The target is a short-chain dehydrogenase from Actinomycetes, possibly one domain of it: MEGFQRLFDVNVRAPFFLTAALLPGMAARGRGSVVNVSTSATTFAIGGGAAYAATKAALESLTRTWAVEFRGTGVRVNAIAPGATVTEGTQALAPDVVDEVGRTSPLGRTASAREIAEAIVFLASPRASYVHGELLFADGGRTIG

The starting design is a 77-residue minibinder: MDRLAIILPSPLGSGPGARILEEFKASIVKEVLELIAEADLSPEEKREIMEDILDTLPFSPRVIRRLRRVMERVLAQ

Predicted structure:
């Protein structure tokens, strides 16, 4: 039960207030890009379950709502949900779990930090100029399968 | 490239779990800084974007200093 509250605070509540603080300034300048990065269950190889699904659905809903709220401002708001990602931190403390989540994904492997960064930069860049209100799953297809 | 705010979850407290989350976030941001350095942008545009990113992230002072050193290194190349 406490795990649900932490997931909600980290993936929903904190992004909500920080995004609300930043968006008006970007809108006043007429340009900007916000990318919310989820680090919850998928990133730390927490399996499925209702708590993770609920926080993910909430972030999807908030992202779409922000996209509509800031229509016509030149500001884009998107989110990314990384899958199992190999970093020094995850390898030091949870290597077996991260490897298992990566191995069981449709792509059959973990992501590198560079691969997640590539997705973030794409969403932020003019190459994604028509991508607005999207939660992008960069998880090797795990969410689908 | 537009002004960028990357929003990462706050640490869940102190201890090993919080350090794992912080190091994961720092690894992603390091790669983002390196990718921005590779972009077809002026050095001043790159610095502006990188500063915006680092100013919005709730890292510990030690990690922020480390990431700023990465920024200076990649901008010097």
């Amino acid at each position: 039960m406490e795990g649900f509250q932490r997931l909600f605070d980290v993936n929903v509540r904190a992004p909500f207030f920080l995004t609300a603080a930043l968006l008006p300034g970007m809108a006043a300048r007429g340009r900007g890009s916000v990318v919310n990065v989820s680090t919850s269950a998928t990133t730390f190889a927490i399996g499925g379950g209702a708590a993770y699904a609920a926080t993910k659905a909430a972030l999807e809903s908030l992202t779409r709502t922000w996209a509509v709220e800031f229509r016509g401002t030149g500001v884009r708001v998107n989110a990314i949900a990384p899958g199992a990602t190999v970093t020094e931190g995850t390898q030091a403390l949870a290597p077996d779990v991260v490897d298992e989540v990566g191995r069981t994904s449709p792509l059959g492997r973990t992501a590198s930090a560079r691969e997640i960064a590539e997705a973030i930069v794409f969403l932020a860049s003019p190459r994604a100029s028509y991508v607005h209100g999207e939660l992008l799953f960069a998880d090797g297809g795990r969410t689908i399968g | 490239m537009d002004r960028l705010a990357i929003i990462l979850p706050s640490p869940l407290g102190s201890g090993p779990g919080a350090r794992i989350l912080e190091e994961f976030k720092a690894s992603i941001v390091k790669e983002v800084l390196e990718l921005i350095a590779e972009a077809d942008l002026s050095p001043e545009e790159k610095r502006e974007i990188m500063e915006d990113i680092l100013d919005t992230l709730p890292f510990s002072p030690r990690v922020i200093r480390r990431l700023r050193r990465v920024m200076e290194r990649v901008l010097a190349q």

At the site, the binder's first strand pairs with the target strand running from Ser33 to Val37. The binder's first helix lies across target Thr85 and Thr87 and along a target helix bearing Ala113, Arg114, Ala117, Glu118, Ile120 and Val121. Every structure and verdict here comes from computation, and none from an assay. Each variant is built on the incumbent, the best design so far, and compared with it.

Binder Ile6 rests on target Ile120, and binder Glu31 forms a salt bridge with target Arg114. Does the binder bind better with I6E/E31R?

Prediction: No, far worse. No reliable complex emerges. A charge against a hydrophobic patch and an arginine facing an arginine are both plausible causes.

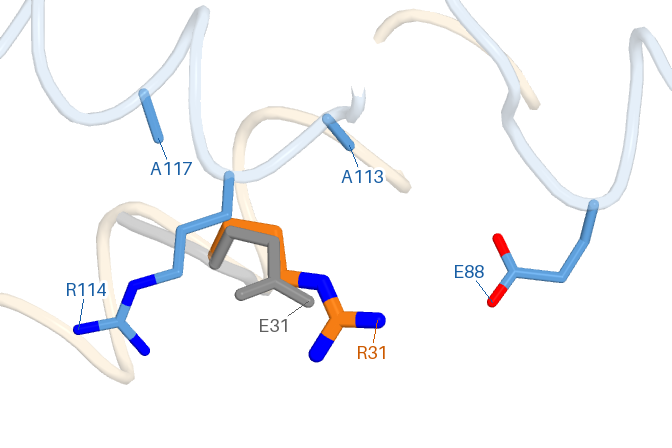
E31R near target Ala113 and Arg114, with the old side chain gray, the new one orange and target residues blue. Each close-up shows one of several predicted models, with close polar atoms joined by dashes; the discussion ignores those that don't recur across predictions.

Binder Ile7 pairs with the target strand and nestles against target Leu18, Thr19 and Leu22. Binder Ser27 touches target Thr87, and binder Val32 meets target Ala117, Ile120 and Val121. We need to equal the incumbent: does I7Y/S27H/V32L clear that bar?

Prediction: No, it falls far short. The binder shifts, and although His27 hydrogen-bonds to the backbone of target Glu88, Leu32 loses target Val121. Tyr7 keeps only target Val34 and gives up its strand pairing, suggesting that the ring is too bulky.

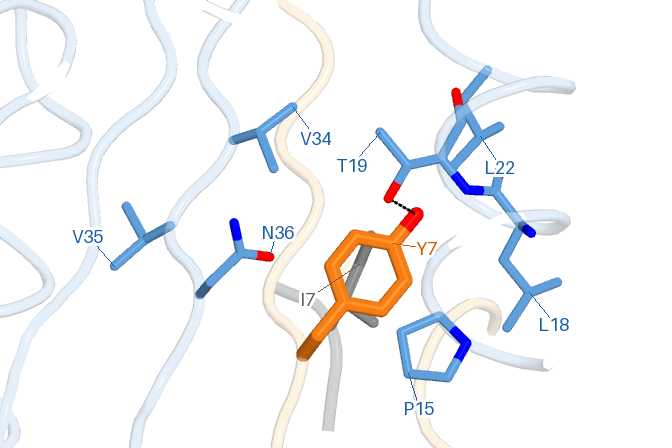
I7Y among target Leu18, Thr19, Leu22 and Val34.

Binder Ala5 makes only backbone hydrogen bonds, to target Ser33 and Val35, while binder Leu35 lies on target Arg114, Ala117, Glu118 and Val121. Would A5I/L35R improve the binder?

Prediction: Probably, yes, and it becomes the incumbent. Ile5 keeps the pairing and reaches target Leu22 and Met26, while Arg35 bridges to target Glu118. Either gain could outweigh the nearby charge of target Arg114 and its lost bridge to binder Glu31.

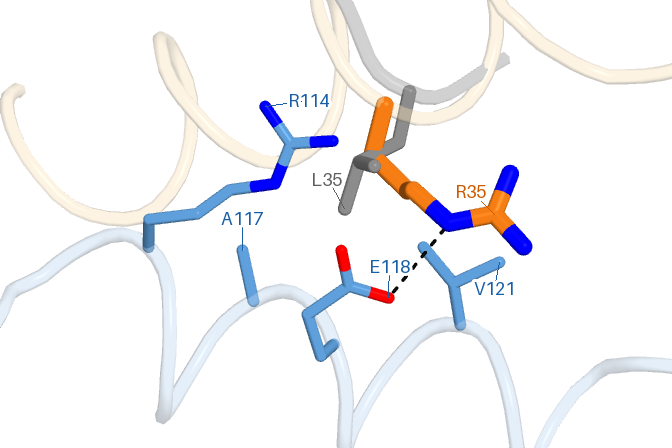
L35R beside target Arg114, Glu118 and Val121.

Binder Ile5 now sits on target Leu22 and Met26, and binder Ile28 on target Ala113 and Ile116. Would you call I5L/I28F a stronger or weaker binder?

Prediction: Much weaker. Leu5 trades target Met26 for Val34, Phe28 extends to target Pro82 and Thr85, and binder Ile6 leaves target Ile120. The ring may wedge the helix out of place, though leucine's poorer fit to a strand could also matter.

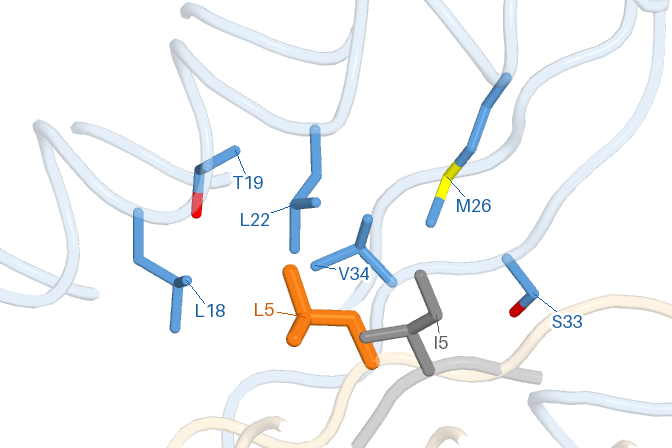
I5L near target Leu22, Met26 and Val34.

Binder Arg3 pairs with target Ser33 near target Arg29, binder Glu31 touches target Ala113 and Arg114, and binder Arg35 bridges to target Glu118. Is binding better with R3Q/E31D/R35Y?

Prediction: No, far worse. The model finds no convincing placement. Removing the charge that pairs with target Glu118 may contribute, but the substitutions cannot be separated.

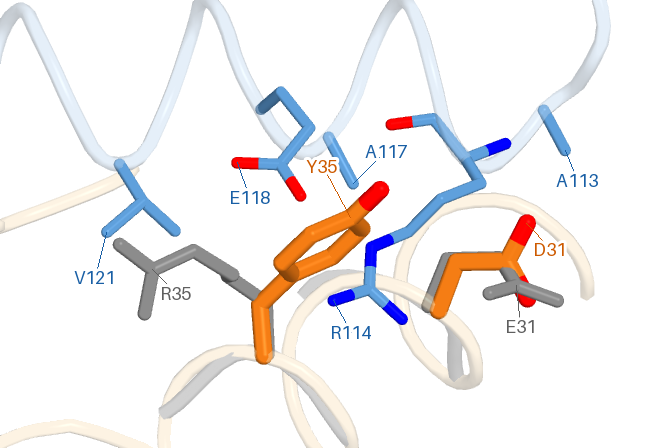
R35Y and E31D near target Arg114 and Glu118, with the variant laid onto the earlier pose.

Binder Asp2 touches target Gly32, and binder Glu31 lies against target Ala113 and Arg114. Does D2E/E31D at least match the incumbent?

Prediction: No, it falls short. Glu2 gains a salt bridge to target Arg76 and Asp31 keeps the same neighbours, so the contacts leave the loss unexplained. Aspartate's reluctance to form helices is one possibility.

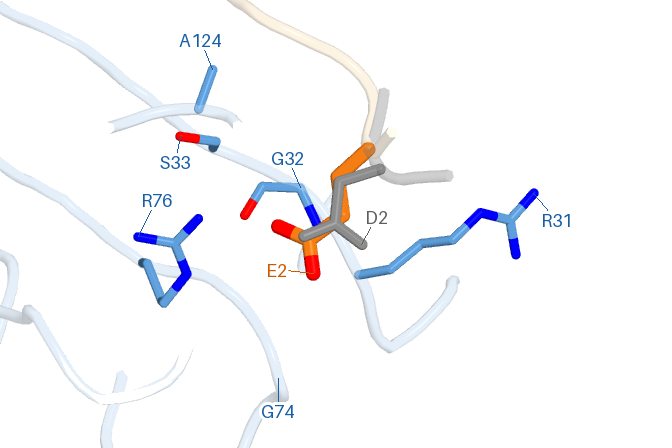
D2E near target Gly32 and Arg76.

Binder Ile20 touches target Leu93, while binder Val70, in the third helix, has no lasting contact with the target. Would I20L/V70T make the binder better?

Prediction: Probably not; it looks unchanged, and the incumbent stays. Leu20 holds target Leu93 and adds Gly89, while Thr70 remains away from the interface. This patch seems to accept either aliphatic shape.

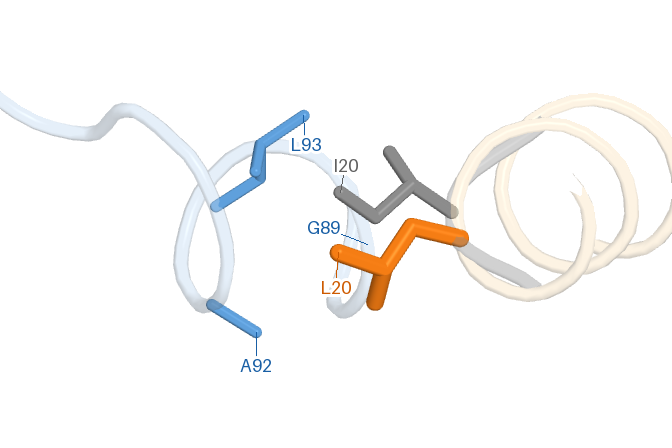
I20L beside target Gly89 and Leu93.

On the binder strand, Ile5 meets target Leu22 and Met26, and Ile6 meets target Ile120. Does I5V/I6M give a stronger or weaker binder?

Prediction: Neither; it is comparable and is not carried forward. Val5 loses target Leu22 but retains Met26 and the strand pairing, and Met6 still reaches target Ile120. Both stay hydrophobic, which may be enough.

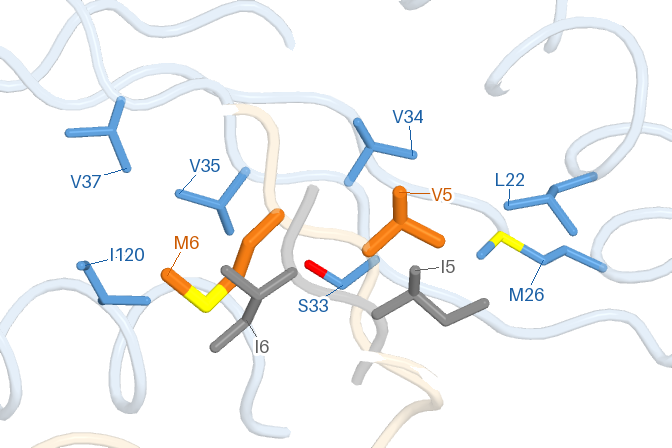
I5V and I6M near target Leu22, Met26 and Ile120.

Binder Leu4 contacts target Val35 and Ala124, binder Phe24 covers target Thr85 and Thr87, and binder Ser27 also touches Thr87. Does L4I/F24P/S27R bind better?

Prediction: No, worse. Ile4 loses target Val35, Arg27 stays on target Thr87, and Pro24 exchanges target Thr85 for Gly89 and Thr90. Proline lacks the backbone hydrogen that a helix needs, making it a likely culprit.

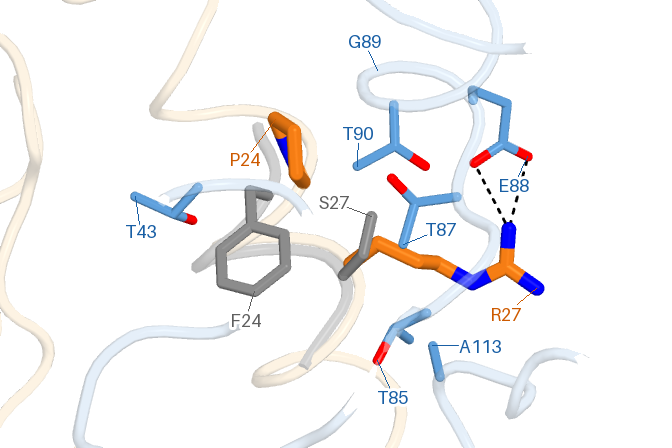
F24P and S27R near target Thr85, Thr87 and Thr90.

Binder Met1 has no persistent contact in the incumbent, and binder Leu8, just past the strand, rests on target Val37. Is M1S/L8M at least as good?

Prediction: Yes, it surpasses the incumbent and replaces it. Ser1 only grazes target Arg29 and Arg31, and Met8 stays on target Val37. The gain may come from their neighbours: binder Asp2 now bridges to target Arg31, and binder Arg3 settles against target Met26 and Arg29.

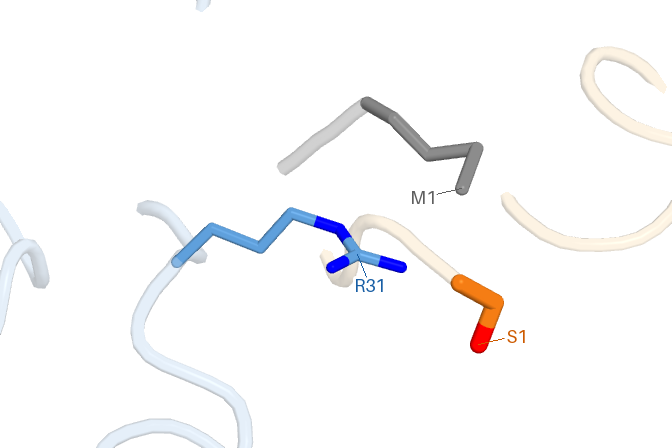
M1S near target Arg31, with the old binder laid onto the new pose.

Binder Ile5 contacts target Leu22, Met26 and Val34, and binder Arg35 pairs with target Glu118. Would I5A/R35L, which restores the starting residues, be an improvement?

Prediction: Probably not; it looks worse. The binder moves, Ala5 loses its packing and strand pairing, and Leu35 regains target Ala117 but cannot form the salt bridge. This supports the earlier pair of substitutions without saying which matters more.

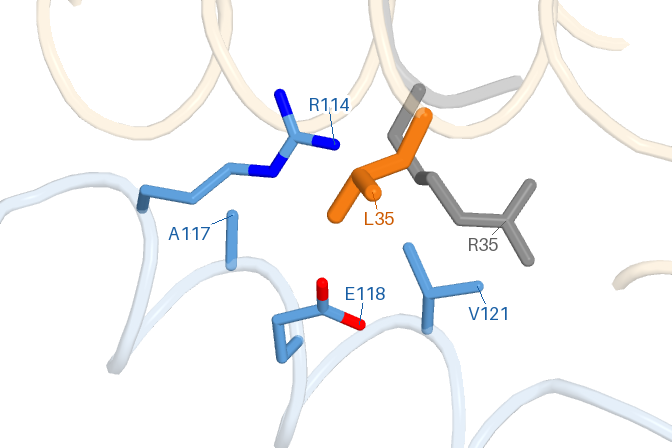
R35L beside target Ala117, Glu118 and Val121.

Binder Ile5 lies on target Leu22, Met26 and Val34, and binder Ile7 now touches target Pro15, Asn36 and Leu59. Both pair with the target strand. Is I5K/I7M stronger or weaker?

Prediction: Weaker. In a shifted pose, Lys5 keeps target Met26 but only part of its pairing, while Met7 moves toward target Leu18 and Leu22 and loses its backbone bonds. Beta-branched side chains probably hold this strand in register better.

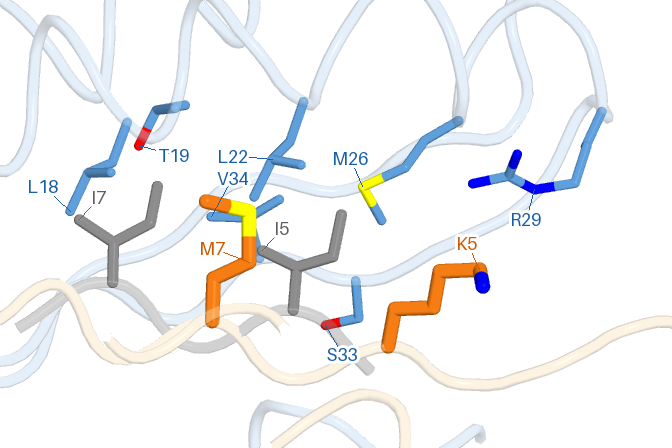
I7M and I5K near target Leu18, Leu22 and Met26, with the old binder laid onto the new pose.

Binder Met8 touches target Val37, binder Ser10 makes a backbone hydrogen bond with target Asn11, and binder Glu31 again bridges to target Arg114. Does M8F/S10E/E31R improve binding?

Prediction: No, it is worse. Phe8 and Glu10 only brush the target, and both the hydrogen bond and the bridge disappear. A looser loop and like charges facing each other may share the blame.

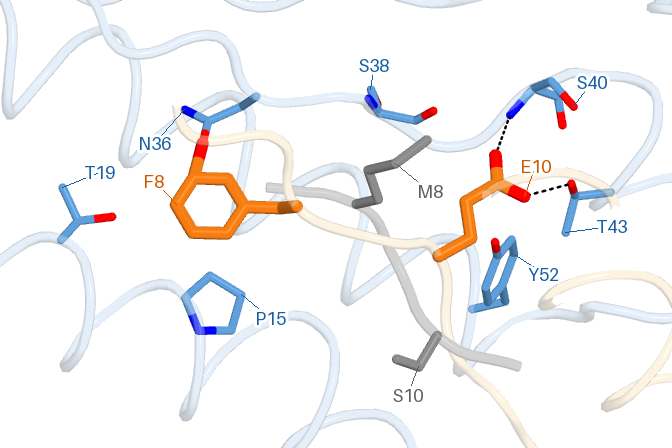
S10E and M8F near target Pro15, Asn36 and Tyr52.

Binder Ser1 skims target Arg29 and Arg31, while binder Pro9 sits against target Asn11 and Leu59. Does S1Q/P9V hold level with the incumbent?

Prediction: No, it falls short. Gln1 gains a backbone hydrogen bond with target Arg31, but binder Asp2 loses its bridge there. Val9 swaps target Leu59 for Pro15, and the loop may miss proline's rigidity.

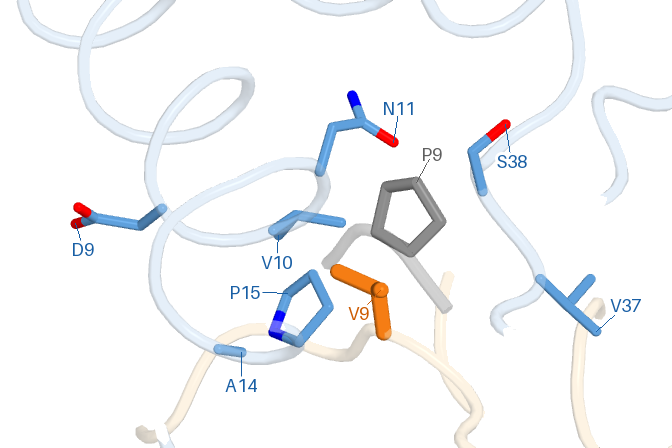
P9V near target Asn11 and Pro15.

Binder Phe24 covers target Thr85, Thr87 and Thr90, and binder Ile28 fits against target Ala113 and Ile116. Would F24H/I28W make a better binder?

Prediction: Probably not; it looks far worse. His24 keeps its neighbours and hydrogen-bonds to target Thr87, while Trp28 spreads to target Val37, Pro82 and Thr85. As with Phe28, extra contacts accompany a large loss, suggesting that an aromatic ring crowds this spot.

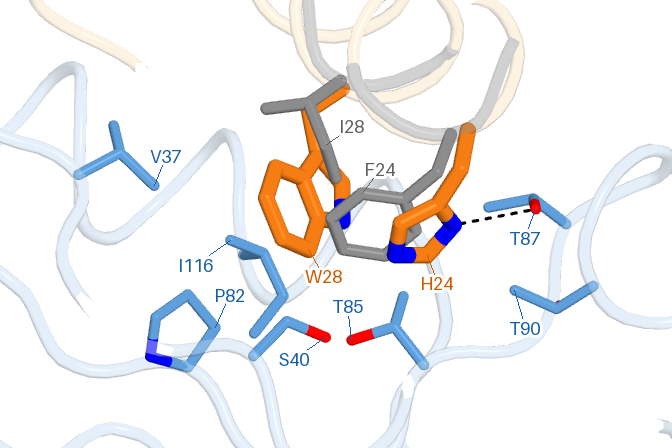
I28W and F24H near target Pro82, Thr85, Thr87 and Ile116.

Binder Ser1 lies near target Arg31, binder Ile7 contacts target Pro15, Asn36 and Leu59, and binder Glu38 bridges to target Arg114. Would you call S1Q/I7R/E38R stronger or weaker?

Prediction: Weaker. Gln1 again bonds to target Arg31. Arg7 keeps the strand pairing and hydrogen-bonds to target Thr19, but brings a charge beside target Leu18 and Leu22. Arg38 finds target Glu118, yet sits near Arg114. Either arginine could cost more than its new bond repays.

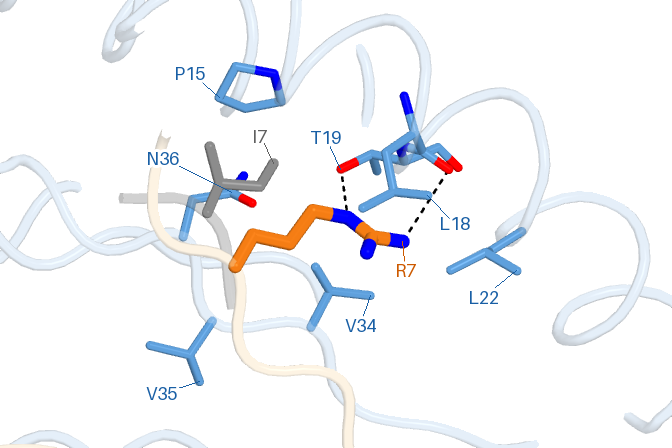
I7R among target Leu18, Thr19 and Leu22.

Binder Asp2 and Glu31 form salt bridges with target Arg31 and Arg114, respectively. Does the binder do better with D2N/E31Q?

Prediction: No, about the same, so the incumbent stays. Asn2 barely reaches the target, while Gln31 still lies on target Ala113 and Arg114. Neither bridge appears essential, although a new backbone bond from binder Ser1 to target Arg31 may compensate.

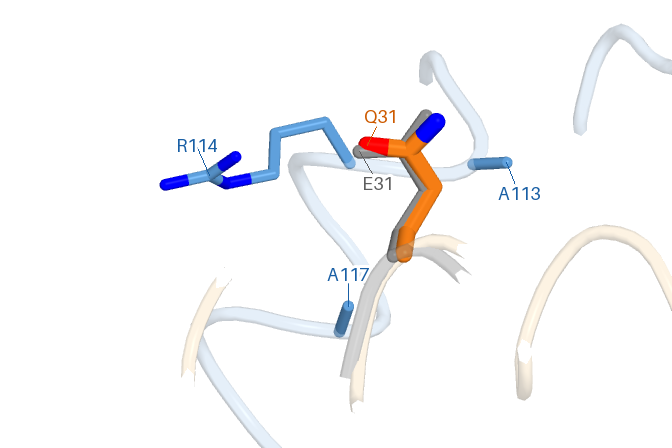
E31Q beside target Ala113 and Arg114.

Binder Asp2 pairs with target Arg31, binder Phe24 lies over target Thr85, Thr87 and Thr90, and binder Ser27 touches Thr87. Does D2Y/F24H/S27A meet the incumbent's standard?

Prediction: Yes, it exceeds it and takes over. Tyr2 lies along target Arg31, Gly32 and Ser33 and hydrogen-bonds to the backbone of target Ala124. His24 bonds to target Thr87, which helix-friendly Ala27 still touches. Any of these may help, and the presence of His24 here points to Trp28 as the earlier problem.

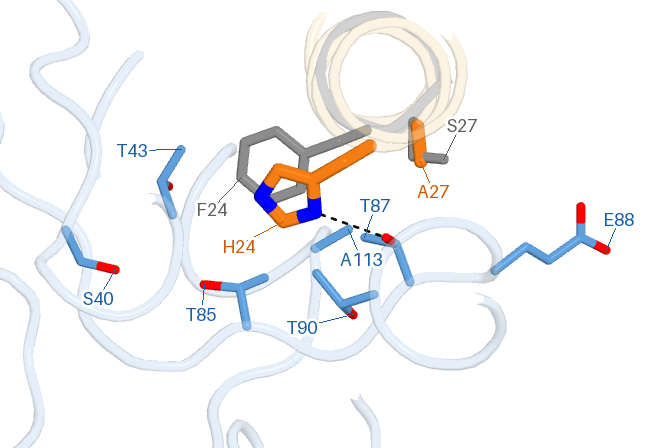
F24H and S27A near target Thr85, Thr87 and Thr90.

Binder Ser1 lightly touches target Arg29 and Arg31, and binder Val32 sits on target Ala117 and Ile120. Would S1R/V32E improve the binder?

Prediction: Probably not; it looks far worse, with no dependable pose. Glu32 would press a charge into a hydrophobic surface, and Arg1 would approach target arginines. Either could be responsible.

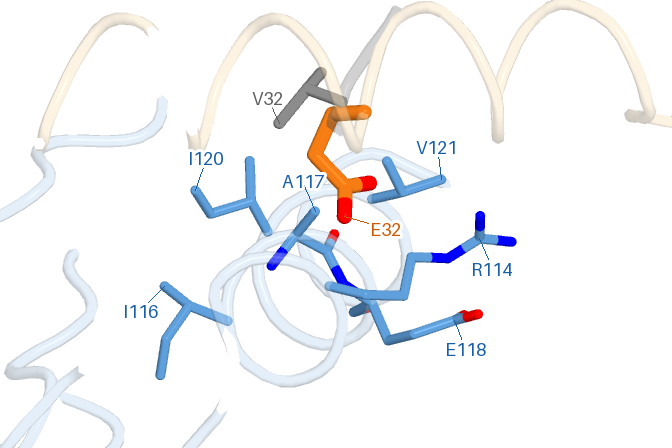
V32E near target Ala117 and Ile120, with the variant laid onto the earlier pose.

The best design carries M1S/D2Y/A5I/L8M/F24H/S27A/L35R, has a confidently modelled interface and is predicted to bind far better than the start: SYRLIIIMPSPLGSGPGARILEEHKAAIVKEVLERIAEADLSPEEKREIMEDILDTLPFSPRVIRRLRRVMERVLAQ

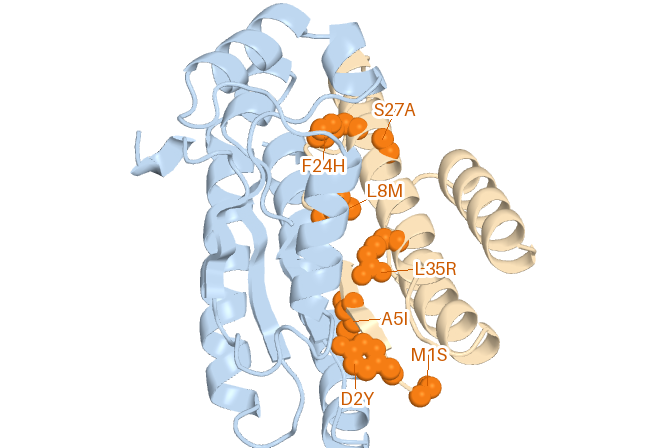
The final complex, with the target pale blue, the binder pale orange and side chains that differ from the start as orange spheres.

So what does this target want? The predictions favor a binder strand paired with target Ser33 to Val37, with isoleucine or valine at binder position 5 against target Met26, and isoleucine at 7. Around that strand, the best design has tyrosine at 2, methionine at 8 and a Pro9–Ser10 loop against target Asn11.

On the binder helix, they favor compact aliphatic side chains at 28 and 32, facing target Ala113, Ile116, Ala117 and Ile120. Histidine at 24 suits the target's threonines, arginine at 35 meets target Glu118, and glutamate at 38 meets target Arg114, with glutamate or glutamine at 31.

They disfavor variants with aromatic rings at binder positions 7 or 28, charges at 5, 6, 7 or 32, proline at 24, aspartate at 31, or arginine at 31 or 38. Since these substitutions always come in groups, each preference is an inference.